Nanobody designs against a phage XkdN-like protein

A glutamine on one of the target's helices, with hydrophobic side chains close by, marks the site approached here. The target is a phage XkdN-like protein from Negativicutes, possibly just one domain of it, and the binder is a 113-residue nanobody. All structures and binding changes below are a computational model's predictions, not observations.

Target sequence: MNLAEALLAADAGKVMKKATKDFEVKRLSGIIGEPFLLHLCQIPSRRVREIQDGAVKFDRNNKPVGADTYKLQIMLLVDGITNKDFDNREVLKHYGAGTRKDLFEKLFNAGEIADIAEQITELCGFGGEQGAAKVEEVKN

Starting nanobody: QVQLQESGGGLVQAGGSLRLSCAASGNRFSLNLMGWYRQAPGKEREFVAAITSSGKTYYADSVKGRFTISRDNAKNTVYLQMNSLKPEDTAVYYCASISNNYWGQGTQVTVSS

The two are predicted to dock like this:
Amino acid sequence: MNLAEALLAADAGKVMKKATKDFEVKRLSGIIGEPFLLHLCQIPSRRVREIQDGAVKFDRNNKPVGADTYKLQIMLLVDGITNKDFDNREVLKHYGAGTRKDLFEKLFNAGEIADIAEQITELCGFGGEQGAAKVEEVKN
Amino acid sequence: QVQLQESGGGLVQAGGSLRLSCAASGNRFSLNLMGWYRQAPGKEREFVAAITSSGKTYYADSVKGRFTISRDNAKNTVYLQMNSLKPEDTAVYYCASISNNYWGQGTQVTVSS
Repeated sequence: MNLAEALLAADAGKVMKKATKDFEVKRLSGIIGEPFLLHLCQIPSRRVREIQDGAVKFDRNNKPVGADTYKLQIMLLVDGITNKDFDNREVLKHYGAGTRKDLFEKLFNAGEIADIAEQITELCGFGGEQGAAKVEEVKN
Repeated sequence: QVQLQESGGGLVQAGGSLRLSCAASGNRFSLNLMGWYRQAPGKEREFVAAITSSGKTYYADSVKGRFTISRDNAKNTVYLQMNSLKPEDTAVYYCASISNNYWGQGTQVTVSS
């Protein structure tokens, strides 16, 4: 069976289904007395590129000089966390947050933000070092 | 962690061309901004070109129109096509992962008059 035949035989909904997972923030679970579960979802590929581009830092001469790692991480959370609870206006008001971004910055510590962002990038197909092309060590 | 290996440097006459390659390994998400810098003897390292994971490119004014940066995301490789080379382009060229400040060992480019 060639690839076109296999794709035609496949259920389009299953093939195109976005990757998802639940992730527990254990510190917050301990505080609230029940599992604090985030519903994580794959971000569309074009949106991932927009997040990456938006984190590029420029000098005064408009030359790219780096990336804002924290901005990358927090924007992955904003798009990759799908729990509707974080859109609740009363929850936002209770924590003094104006946006989902503000709320996540108030709820999660730096290590948690990094861990959640890593899970989201894995759902988006960015594996660890094994998923990238390897470079053989150059010996002098 | 990110590892970068440059290749393609060498000696070329003015007006000639070279193509530099940079093979990268590491988490592909962390390689979102790649670029080339160069350092001539007695001078500070200077920006040459950069490319984002989406393919947006940036160039130093001194190389615009002569150099082209590109990337092959499937191979995790970044290229610098250098045309119309001048003696002033003589330098060690470094590949960089600008987003996380990792650098290659450098490759020598020498342009003779």

Numbering runs sequentially along each chain and follows no antibody scheme. Mutations are always in the binder, and each design is built on and compared with the reference, meaning the best design so far.

Design 1. The mutations are R28→A and N32→F in CDR1, and S99→L in CDR3. Initially, R28 hydrogen-bonds to the backbone of target G125, N32 rests on target Q52, and S99 grazes target G66 and A67. Predicted binding moves upward, and this becomes the reference. A28 now touches target F126, F32 spans target Q52, A67 and L72, and L99 meets target A67. Binder K56 also gains a salt bridge with target D53. The aromatic ring plausibly covers hydrophobic surface that asparagine cannot reach, though this design does not separate the mutations.

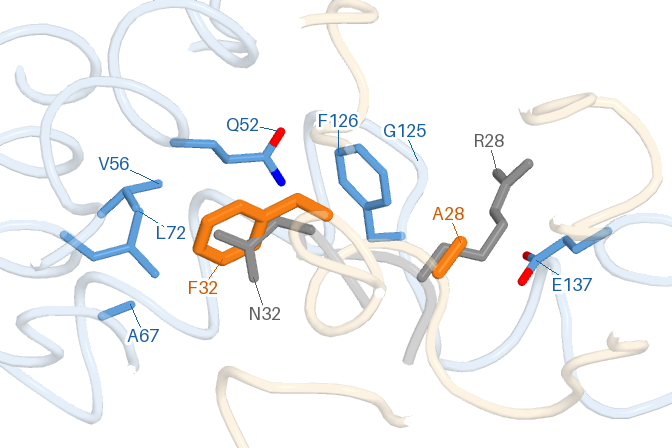
N32→F and R28→A near target Q52, A67, L72 and F126, with old side chains gray, new ones orange and target residues blue. In every panel, a dashed line is a polar contact in that particular model; the text follows the consensus of the predictions, so the two can differ.

Design 2. A50→G and S54→R both alter CDR2. A50 only brushes target P64, while S54 lies against target R49 and hydrogen-bonds to target D53. Against the reference, the prediction is far worse. The pose shifts, G50 has no stable contact, and R54 brings its positive charge close to target R49. Charge repulsion may contribute, along with lost bonds to target Q52 and D53.

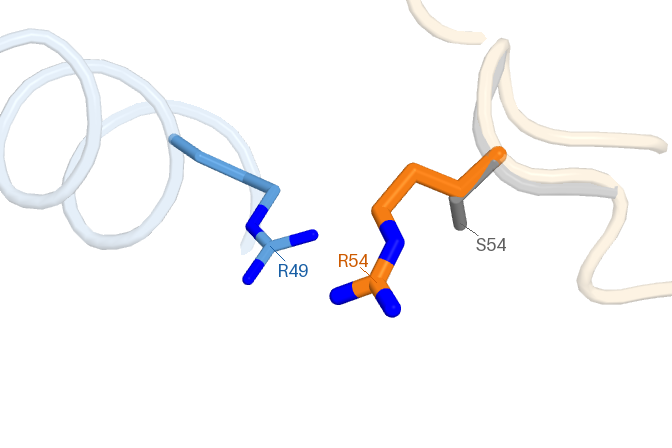
S54→R beside target R49, with the old binder superposed on the new pose.

Design 3. This combines A28→T, F32→P and L99→S. In the reference, A28 touches target F126, F32 covers target Q52, A67 and L72, and L99 contacts target A67. Predicted affinity is greatly lowered. The model cannot place the binder reliably, so no new contacts can be read. Proline both removes the ring and constrains the backbone, which may disturb CDR1.

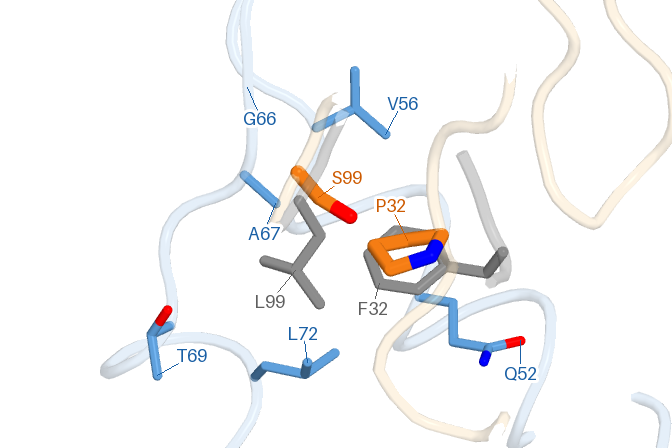
F32→P and L99→S near target Q52, G66, A67 and L72.

Design 4. F32→N and L99→S restore starting residues where the reference contacts target Q52, A67 and L72. The change renders the binder much less sticky in the model. N32 reaches only target Q52, S99 scarcely meets target G66 and A67, and binder K56 loses its salt bridge. Since A28 remains, the earlier gain probably depends on F32, L99 or both.

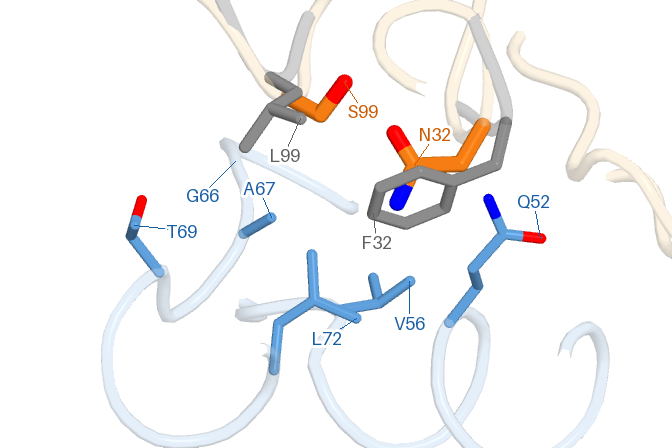
F32→N and L99→S near target Q52, G66, A67 and L72.

Design 5. F32→I replaces the ring on target Q52, A67 and L72, and S54→L removes the hydroxyl bonded to target D53. Versus the reference, this is predicted to bind far worse. The nanobody docks differently, with I32 on target Q52 and T121, and L54 on target V48, R49 and F126. These new hydrophobic contacts apparently do not make up for the original fit.

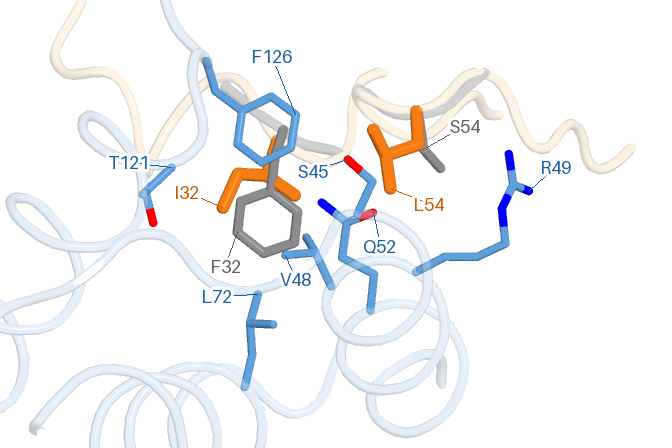
S54→L and F32→I near target V48, R49, Q52, T121 and F126, with the old binder superposed on the new pose.

Design 6. The mutations are F29→L, F32→L and I98→P. F29 nestles among target V48, Q52, L72, L76, T121 and F126, and its backbone hydrogen-bonds to that Q52. F32 shares target Q52 and L72, and I98 lies on target V65. Together they yield a much looser predicted binder, with no dependable pose. Shrinking both rings may underfill the hydrophobic patch, but the CDR3 proline could also be responsible.

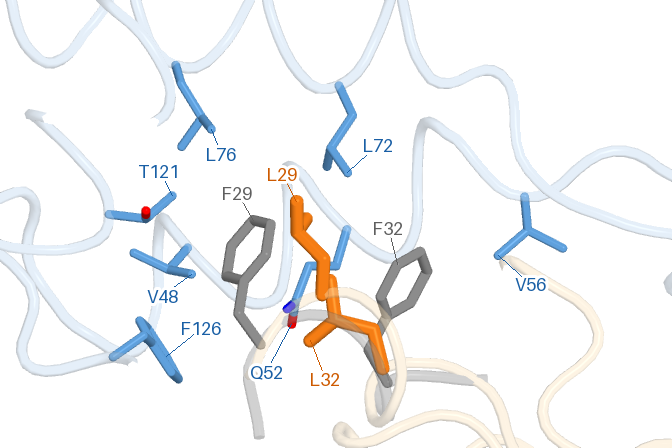
F29→L and F32→L near target V48, Q52, L72, L76 and F126, with the variant superposed on the earlier pose.

Design 7. T52→V and S53→A each remove a hydroxyl from CDR2. T52 makes glancing contact with target D53, and S53 hydrogen-bonds to target Q52. The predicted direction is upward, and this design takes over as the reference. V52 settles against target D53, and A53 against target R49 and Q52. The backbones of binder A53 and S54 both gain hydrogen bonds to target D53, while binder K56 loses its salt bridge. The small nonpolar residues probably let the loop sit more snugly on the helix.

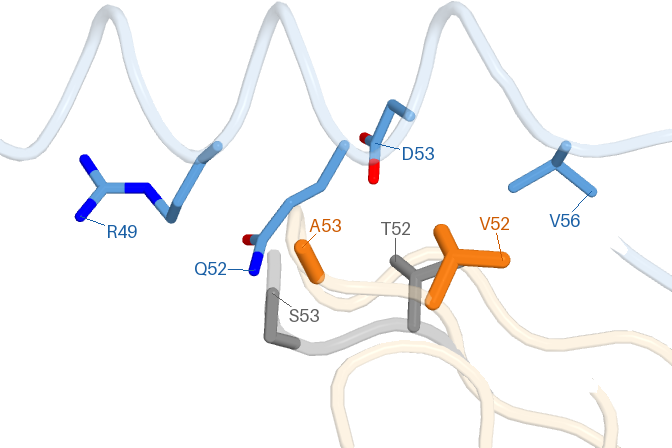
S53→A and T52→V near target R49, Q52, D53 and V56.

Design 8. Here the mutations are F29→L, S54→D and Y58→F. F29 occupies the hydrophobic patch, S54 bonds to target D53 through backbone and side chain, and Y58 lies on target F58 and P64. Compared with the reference, it comes out far worse in prediction, and its placement is uncertain. An aspartate facing target D53 could be repelled, although the other mutations cannot be cleared.

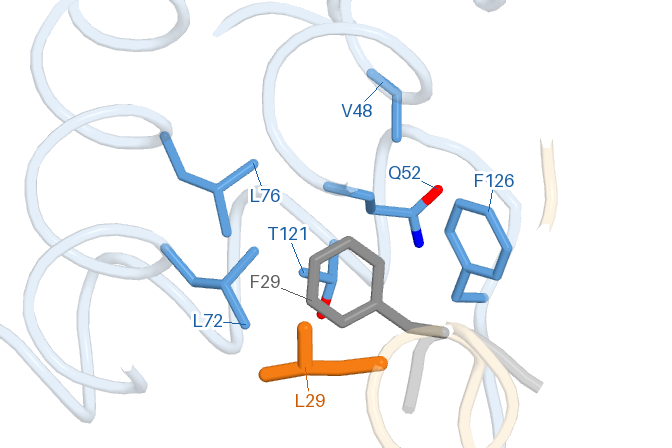
F29→L among target V48, Q52, L72, L76, T121 and F126, with the variant superposed on the earlier pose.

Design 9. Consider A28→D and I98→T, which replace the residues touching target F126 and V65, respectively. Modelled affinity is lowered. D28 hardly reaches target F126, and T98 leaves target V65 and just skims target G66. Binder N27 gains a hydrogen bond to the backbone of target G125, but binder F29 loses its bond to target Q52. Polar residues seem a poor exchange for these nonpolar contacts.

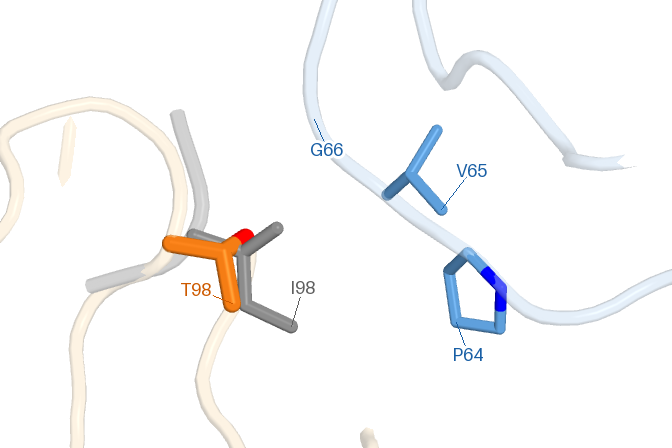
I98→T near target P64, V65 and G66.

Design 10. A28→R and A53→S bring back starting residues. A28 touches target F126, while A53 sits on target R49 and Q52 and bonds through its backbone to target D53. The pair makes the binder less sticky in the model. R28 hydrogen-bonds to target G125, Q130 and G131, and S53 to target Q52. However, the backbone bonds from binder positions 53 and 54 to target D53 disappear, suggesting that the seating of CDR2 matters more than the added polar contacts.

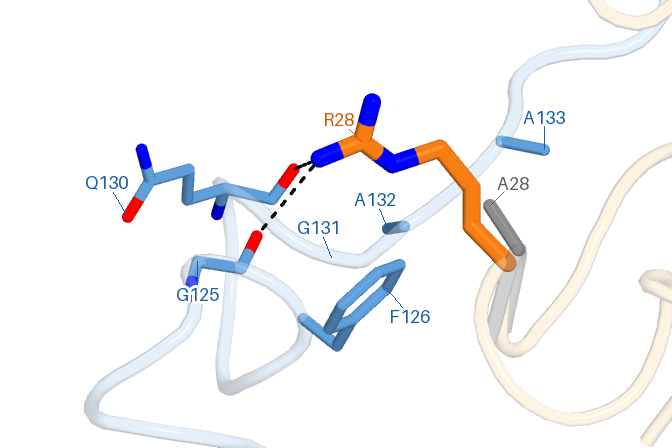
A28→R near target G125, F126, Q130 and G131, with the old binder superposed on the new pose.

Design 11. S54→T is paired with L99→N. S54 hydrogen-bonds to target D53, and L99 rests on target A67. This design is predicted to bind better than the reference and replaces it. T54 keeps the backbone and side-chain bonds to target D53 and adds packing against target R49, E50 and D53. N99 makes little contact, and binder A28 leaves target F126. Threonine's extra methyl is the likelier source of the gain. Leucine at 99 appears dispensable, which points to F32 as the main contributor in design 1.

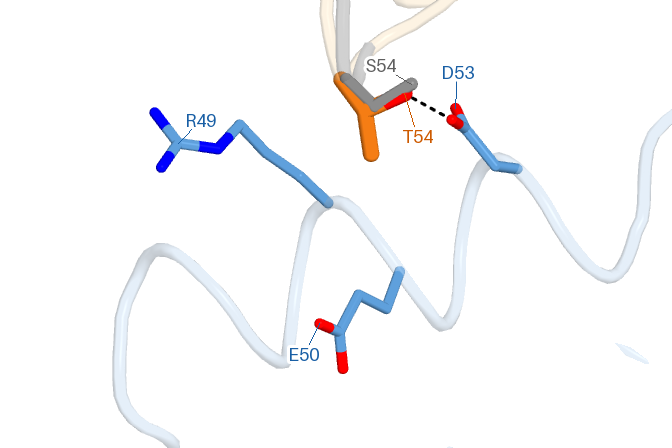
S54→T beside target R49, E50 and D53, with the old binder superposed on the new pose.

Design 12. F32→L and I98→H alter the residue on target Q52, A67 and L72 and the one on target V65. They yield a far looser binder in the prediction. In a different pose, L32 lies on target L72, T121 and F126, while H98 contacts target T69 and bonds to it through the backbone. The original side chains may help hold the nanobody in register.

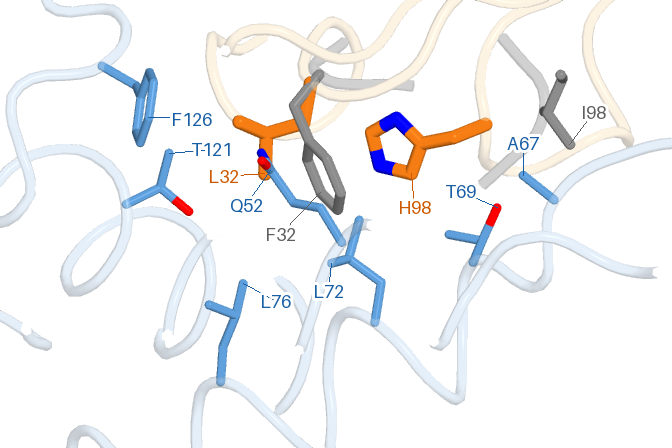
F32→L and I98→H near target T69, L72, T121 and F126, with the old binder superposed on the new pose.

Design 13. F32→I accompanies T54→R. F32 covers target Q52, A67 and L72, and T54 fits against target R49, E50 and D53. Predicted binding moves downward. I32 keeps target Q52 and L72 but misses A67. R54 retains the backbone bond and forms salt bridges with target E50 and D53, so arginine here need not simply be repelled, as design 2 might suggest. The bridges apparently fail to offset losing the ring, the threonine hydroxyl or both.

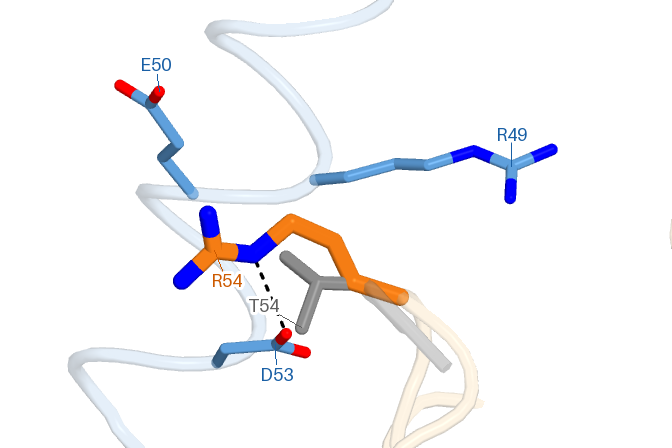
T54→R beside target R49, E50 and D53.

Design 14. G26→N and F29→N both fall in CDR1. G26 has no lasting target contact, whereas F29 sits among target V48, Q52, L72, T121 and F126. Against the reference, the computed result is far worse. The pose moves, and N26 still makes no stable contact. N29 hydrogen-bonds to target Q52 but packs only against target F126. Lost hydrophobic burial is the likely cause, though replacing glycine may also strain the loop.

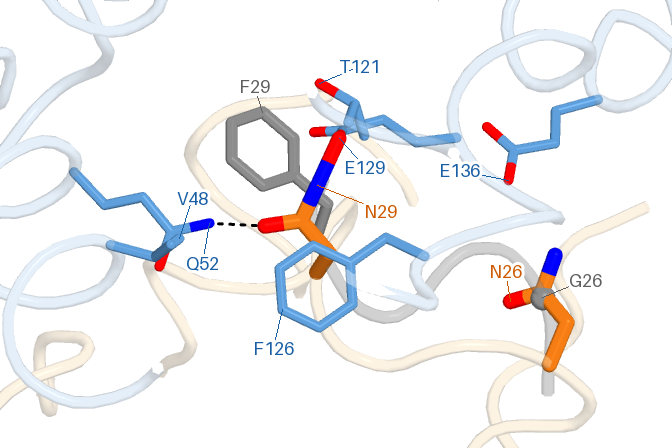
F29→N and G26→N near target V48, Q52, T121 and F126, with the old binder superposed on the new pose.

Design 15. Consider F29→L with F32→L, replacing the rings that share target Q52 and L72. Expected affinity drops sharply. The binder shifts, leaving L29 on target L72 and A117, and L32 on target Q52 alone. Contacts from binder L33, A50 and V52 are lost too. With nothing else mutated, this suggests that at least one of these positions needs aromatic size and shape as well as hydrophobicity.

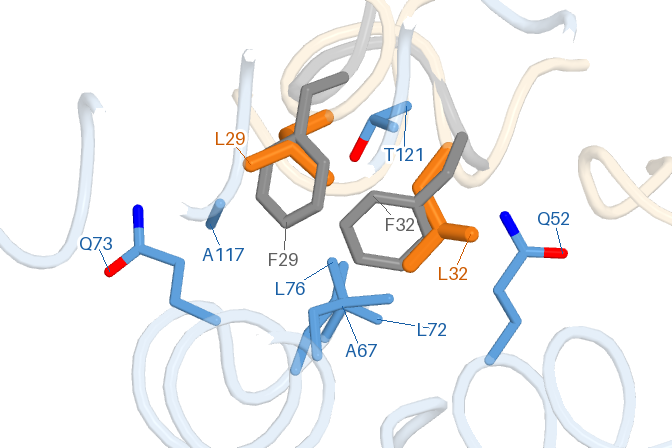
F29→L and F32→L near target Q52, L72 and A117, with the old binder superposed on the new pose.

Design 16. The mutations are G26→F, F32→M and L33→E. G26 is clear of the target, F32 covers target Q52, A67 and L72, and L33 lies on target V56, P64 and G66. They render the binder far less sticky in the model, which finds no convincing pose. A glutamate on that nonpolar surface would be costly to bury, but any of these mutations could contribute.

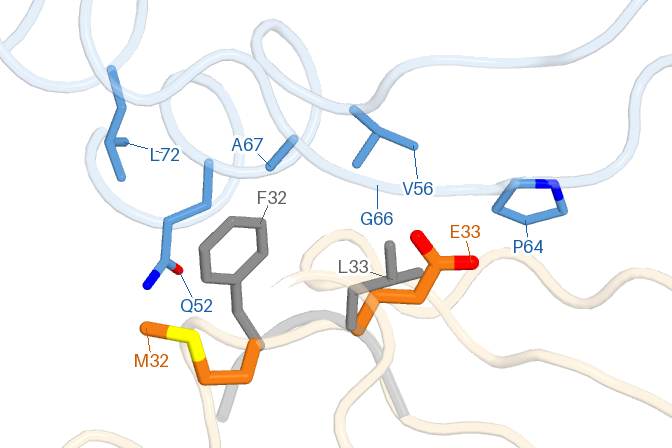
L33→E and F32→M near target V56, P64, G66, A67 and L72, with the variant superposed on the earlier pose.

Design 17. F29→L, L33→F and I98→F change the residue in the hydrophobic patch, the one on target V56, P64 and G66, and the one on target V65. Versus the reference, this is predicted to bind far worse. F33 keeps the same partners and F98 adds target G66, but the pose shifts and L29 again ends up on target L72 and A117. Extra rings elsewhere seemingly cannot replace the one at 29.

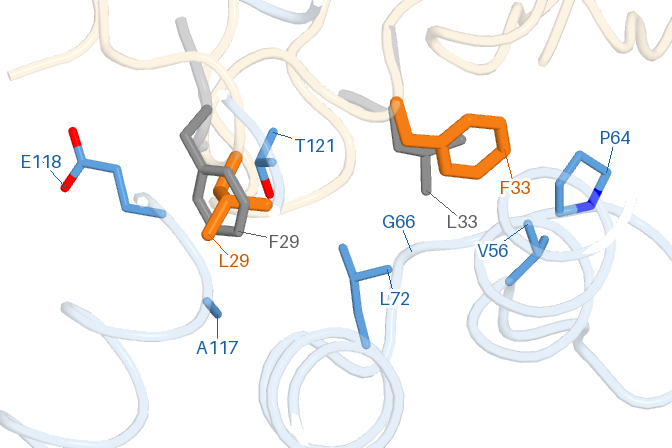
F29→L and L33→F near target V56, P64, G66, L72 and A117, with the old binder superposed on the new pose.

Design 11 is the best overall, carrying R28→A, N32→F, T52→V, S53→A, S54→T and S99→N. It is predicted to bind far better than the starting nanobody, with a confidently modelled interface.

Its sequence: QVQLQESGGGLVQAGGSLRLSCAASGNAFSLFLMGWYRQAPGKEREFVAAIVATGKTYYADSVKGRFTISRDNAKNTVYLQMNSLKPEDTAVYYCASINNNYWGQGTQVTVSS

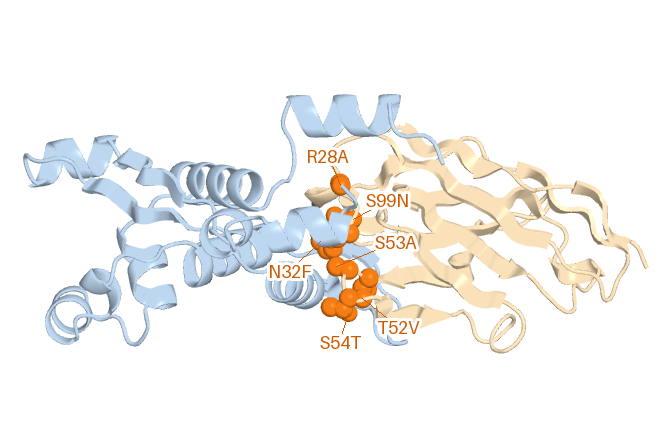
The whole final complex, with the target pale blue, the binder pale orange and side chains that differ from the start as orange spheres.

For this target, the predictions favor phenylalanine at binder positions 29 and 32, on either side of a shared contact with target Q52 and L72. F29 extends to target V48, T121 and F126, and F32 to target A67. Every design replacing either ring fares worse, although each carries more than one mutation. In CDR2 they favor the compact V52, A53 and T54, which present backbone and a hydroxyl to target D53. Binder L33, A50, Y58 and I98 supply largely nonpolar packing along target V56, F58 and P64 to G66, with framework F47 on target K63. Positions 28 and 99 contribute little direct contact.

The predictions argue against aliphatic or polar substitutes for the rings, bulky or charged residues at 54, and polar ones at 33 or 98. Added hydrogen bonds and salt bridges are not expected to pay when they come at the cost of the aromatic packing or the close fit of CDR2.